Researcher: An aspartate on a target helix stands out in this site, its negative charge set beside a run of hydrophobic side chains. The target is a response regulator receiver domain-containing protein from Dinghuibacter: MKKVLVIDDEVDFCLLMKQFLQRKGYAVEIAHTLAEGLDKLQEYHPDLVFLDNNLPDGTGWEMAFSLMRLHPKLKINLISAFKNLMTPVDSQQVRVLEKPVSFSALEAYLY

The starting nanobody, numbered sequentially rather than by an antibody scheme, is: DVQLQASGGGSVQAGGSLRLSCVASQNIFEGALAGWYRQVPGSQRERVALIKDEFIYYAGSVEGRFTISRDNAKNSIYLQMNNLKPEDSAVYYCRASKKNQYWGQGTQVTVSS

Modeller: Every structure and effect on binding here comes from computation, not experiment. That aspartate, target D12, forms salt bridges with binder R47 and R95 and a hydrogen bond with Y37. Binder L33 packs against target D12, F13 and L16, while CDR2 reaches toward target F103. Each variant is compared with the incumbent, the best design so far.

Researcher: What about I to T at position 51 with D to L at position 53?

Modeller: Predicted binding is far weaker. Binder I51 only grazes target L16, while D53 hydrogen-bonds to the target's F103 backbone. Leucine's side chain cannot do that, but the variant's placement is uncertain and either mutation could be responsible.

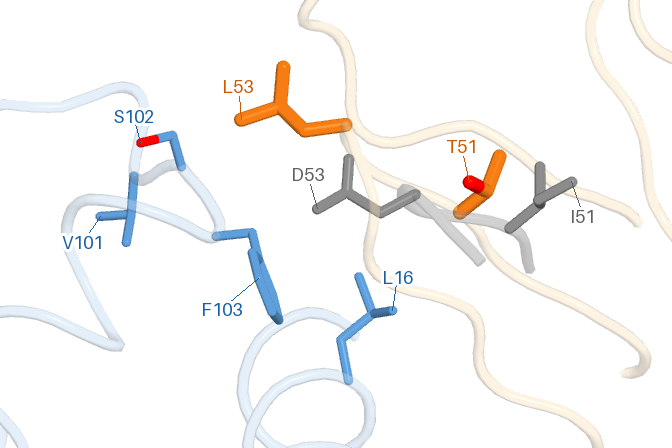
I51T and D53L near target L16 and F103, with old side chains gray, new ones orange and target residues blue. Here and below, any dashes link polar atoms that lie close in one sampled model; the description keeps to bonds found in a majority of the models.

Researcher: L to F at position 50, with Y to F at position 57?

Modeller: This is a much poorer predicted binder, with no reliable docking. Binder L50 rests against target D12 and L16, and Y57 against L15. One mutation adds bulk and the other removes a hydroxyl; their effects cannot be separated here.

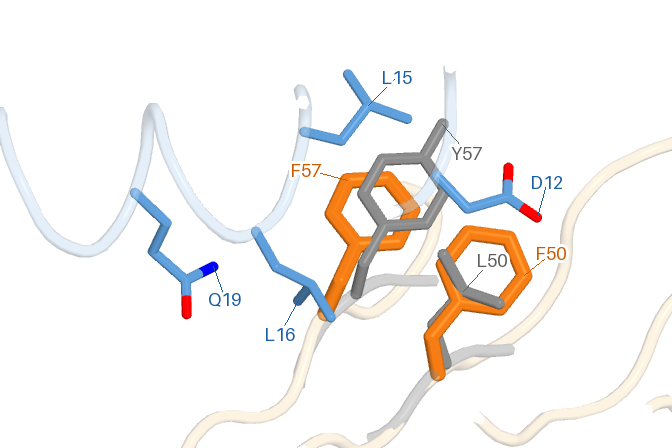
L50F and Y57F near target D12, L15 and L16.

Researcher: D to S at position 53, with I to V at position 56?

Modeller: Predicted affinity is lower, and the binding geometry is unclear. Serine may be too short to replace D53's hydrogen bond, though trimming I56, which brushes target L16 and Q19, could also contribute.

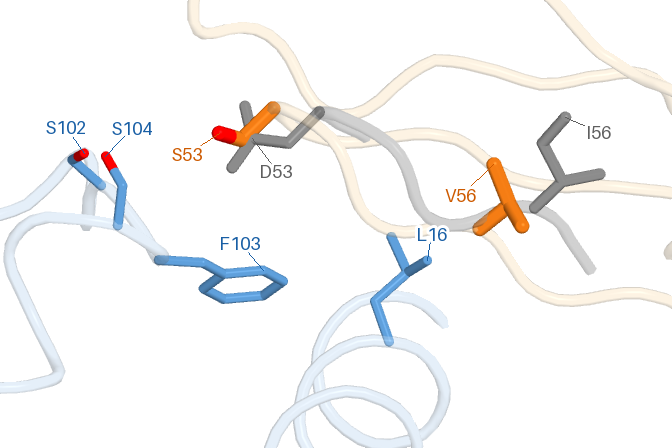
D53S and I56V near target L16 and F103.

Researcher: And L to F at position 50 alone?

Modeller: It is predicted to be strongly deleterious, even with Y57 intact. No dependable pose emerges, but a rigid ring may fit poorly where leucine meets target D12 and L16.

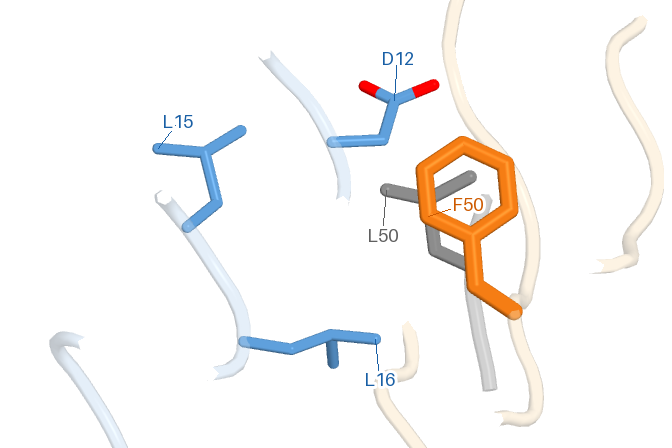
L50F beside target D12, L15 and L16.

Researcher: S to P at position 97, in CDR3?

Modeller: Predicted binding is much weaker, with no trustworthy placement. S97 scarcely reaches target E10, so contacts explain little. Proline restricts the backbone and might distort the loop.

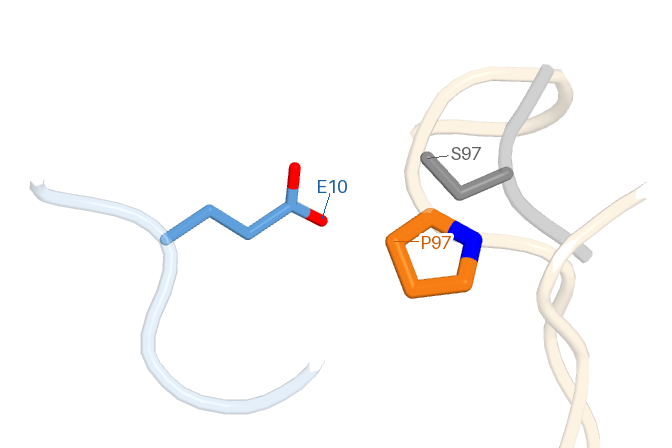
S97P, overlaid on the incumbent's pose, near target E10.

Researcher: R to A at position 95?

Modeller: That mutation is predicted to be very harmful. Binder R95 forms salt bridges with target E10 and D12. The variant's pose is unresolved, but alanine presumably leaves those acids short of a positive partner.

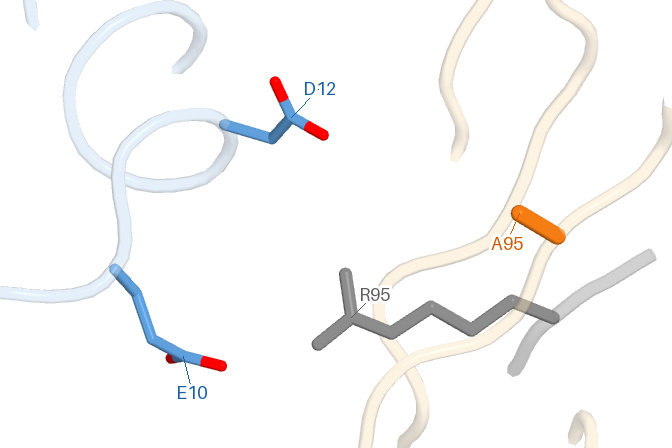
R95A beside target E10 and D12.

Researcher: K to R at position 52?

Modeller: Predicted affinity is far lower, with no settled pose. K52 packs against target F13 and F103 and hydrogen-bonds to the V101 backbone. Arginine keeps the charge, so its broad, flat tip may be the problem.

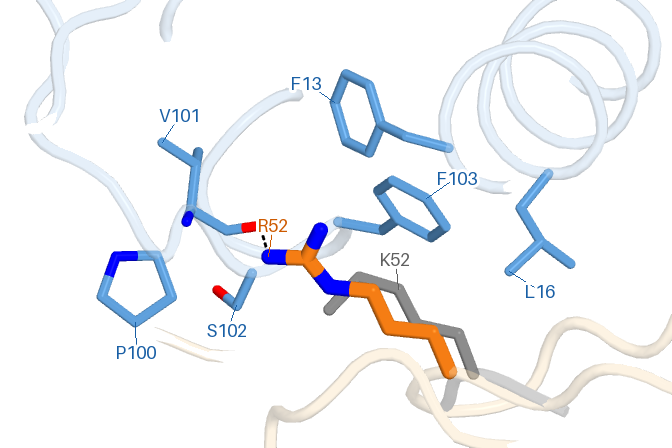
K52R near target F13, V101 and F103.

Researcher: I to W at position 51, with F to W at position 55?

Modeller: The pair makes a far poorer predicted binder, which cannot be placed reliably. F55 lies against target Q19, F20, R23 and F103, while I51 is marginal to the interface. Either tryptophan might crowd its surroundings.

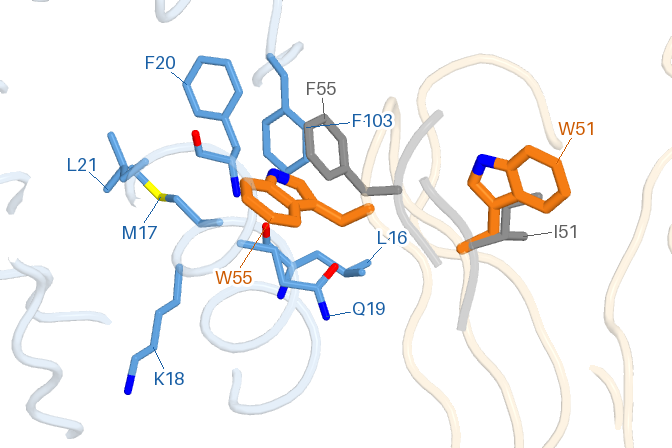
I51W and F55W, overlaid on the incumbent's pose, near target L16, Q19, F20 and F103.

Researcher: L to E at position 50, with D to E at position 53?

Modeller: Together they are predicted to be highly deleterious, leaving the pose in doubt. Replacing L50 puts an acid near target D12, where repulsion is plausible. The effect of lengthening D53 cannot be read from this pair.

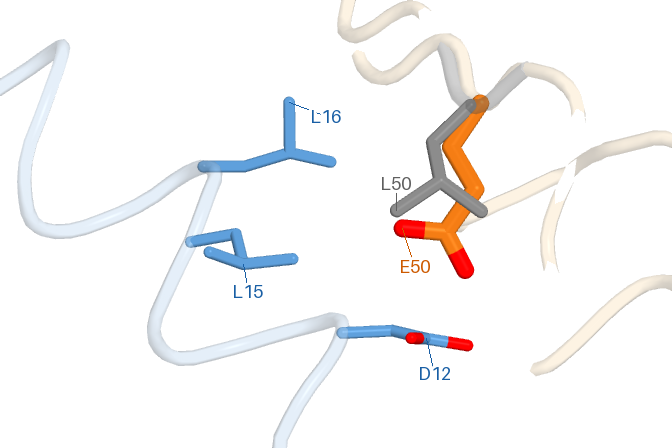
L50E, overlaid on the incumbent's pose, near target D12, L15 and L16.

Researcher: D to F at position 53?

Modeller: Predicted binding is far weaker. No credible complex emerges, but phenylalanine's ring cannot replace aspartate's hydrogen bond to the target's F103 backbone, which suggests that this polar contact matters.

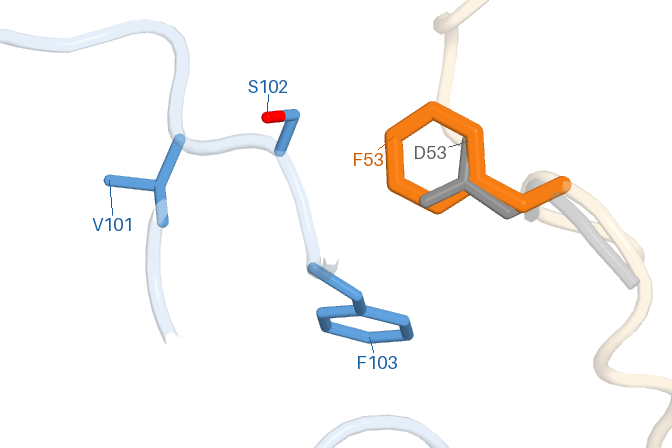
D53F, overlaid on the incumbent's pose, near target V101, S102 and F103.

Researcher: R to S at position 95?

Modeller: Predicted affinity is again much lower, and the docking uncertain. Serine is polar but short and uncharged. As with alanine, losing the salt bridges to target E10 and D12 is the likely cause.

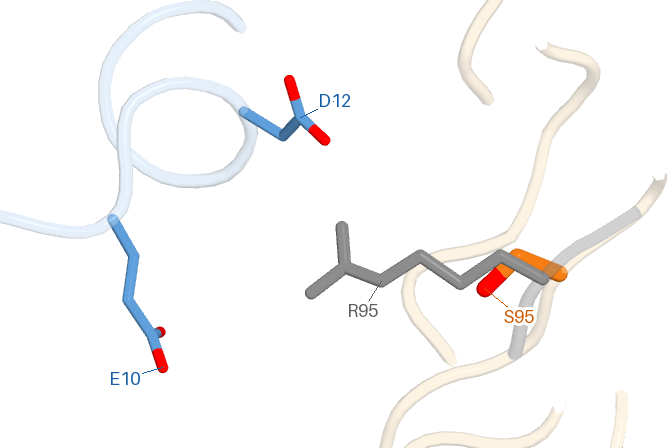
R95S beside target E10 and D12.

Researcher: D to E at position 53 alone?

Modeller: This is a better predicted binder and replaces the starting design as incumbent. E53 keeps the hydrogen bond to the target's F103 backbone and adds packing against S102 and F103. The extra methylene seems to provide reach while preserving the carboxylate. That points to E50 as the liability in the earlier pair.

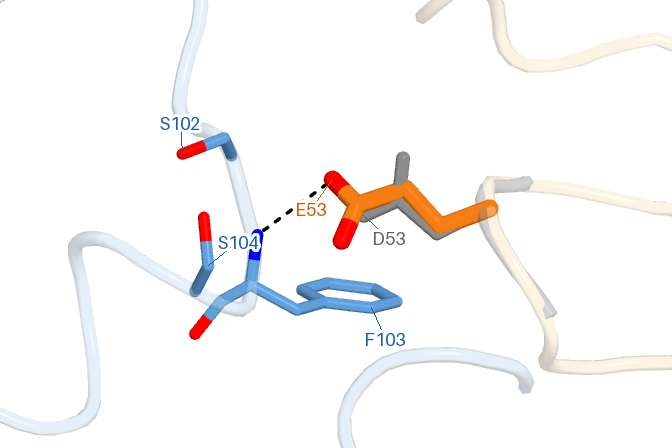
D53E beside target S102, F103 and S104.

Researcher: With E53 in place, F to V at position 55?

Modeller: Predicted binding is stronger, so V55 joins the incumbent. Valine gives up phenylalanine's contact with target R23, retains Q19, F20 and F103, and gains L16. A compact hydrophobic side chain may nestle closer to the helix.

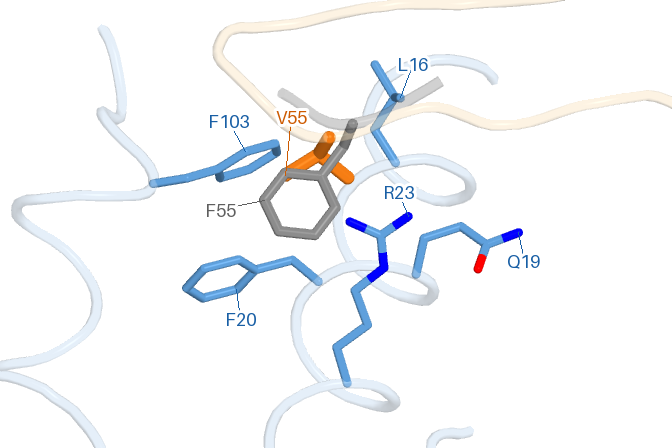
F55V near target L16, Q19, F20, R23 and F103.

Researcher: L to F at position 50 on this incumbent?

Modeller: It is predicted to be very harmful here too. F50 still meets target D12 and L16, but binder R47 trades contact with target L15 for V11. The ring may nudge its neighbour, though this small shift hardly explains so large an effect.

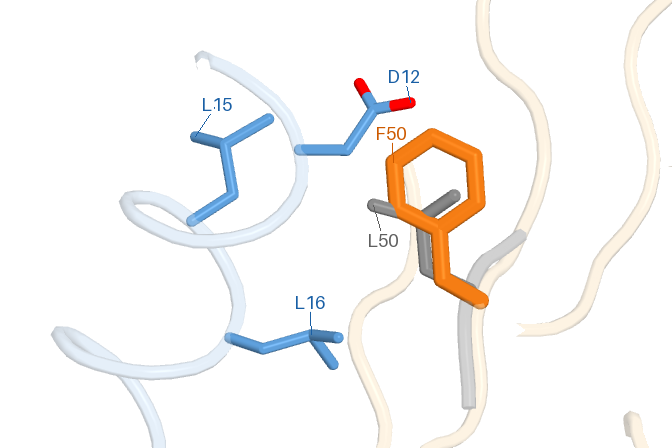
L50F beside target D12, L15 and L16.

Researcher: L to R at position 50?

Modeller: Predicted affinity is far lower, with no convincing placement. Although arginine could in principle pair with target D12, the results with phenylalanine, glutamate and arginine suggest that this spot needs leucine's size and nonpolar character.

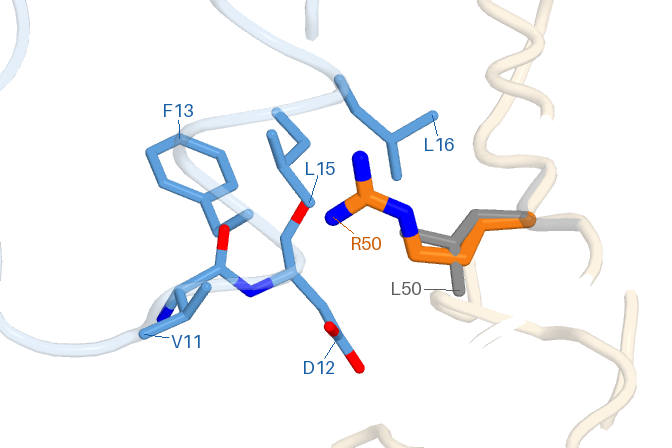
L50R, overlaid on the incumbent's pose, near target D12 and L16.

Researcher: Y to I at position 57, with K to Y at position 99?

Modeller: The combination is predicted to be beneficial and becomes the incumbent. I57 keeps the contacts Y57 has by now with target L15 and Q19, and adds L16. Y99 packs against target P100, whereas K99 has no consistent partner. Elsewhere, binder K52 reaches target L16, the I56 backbone hydrogen-bonds to Q19, and R95 regains a salt bridge with E10. Branched side chains suit a leucine patch and aromatic rings pack well on proline, but neither mutation can be credited alone.

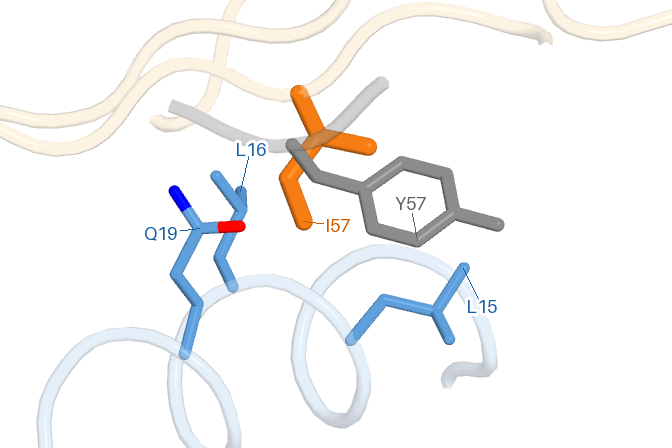
Y57I beside target L15, L16 and Q19.

Researcher: Which design is best overall?

Modeller: The one carrying E53, V55, I57 and Y99. Its interface is confidently modelled, with E53 now also hydrogen-bonding to the target's S104 backbone, and its predicted binding is far stronger than the starting design's: DVQLQASGGGSVQAGGSLRLSCVASQNIFEGALAGWYRQVPGSQRERVALIKEEVIIYAGSVEGRFTISRDNAKNSIYLQMNNLKPEDSAVYYCRASKYNQYWGQGTQVTVSS

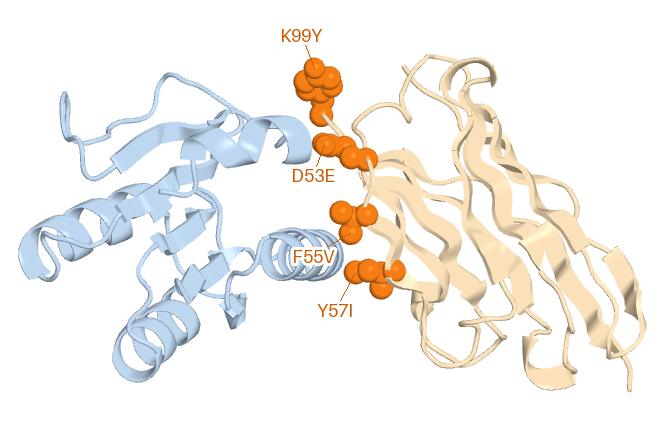
The final complex, with the target pale blue, the binder pale orange and changed side chains as orange spheres.

Researcher: So what does this target want from a binder?

Modeller: The predictions favor positive charge facing target E10 and D12, especially binder R95, alongside R47 and Y37, which are never varied. Against the helix bearing target L15, L16 and F20, they favor aliphatic side chains: leucine at binder position 50, valine at 55 and, with less certainty, isoleucine at 57. Along the target backbone from V101 to S104, they favor lysine at 52 and glutamate at 53 as hydrogen-bonding partners. Tyrosine at 99 covers target P100, though its benefit is seen only together with I57. They disfavor a ring or a charge at 50, arginine at 52, losing the carboxylate at 53, paired tryptophans at 51 and 55, small neutral residues at 95 and proline at 97.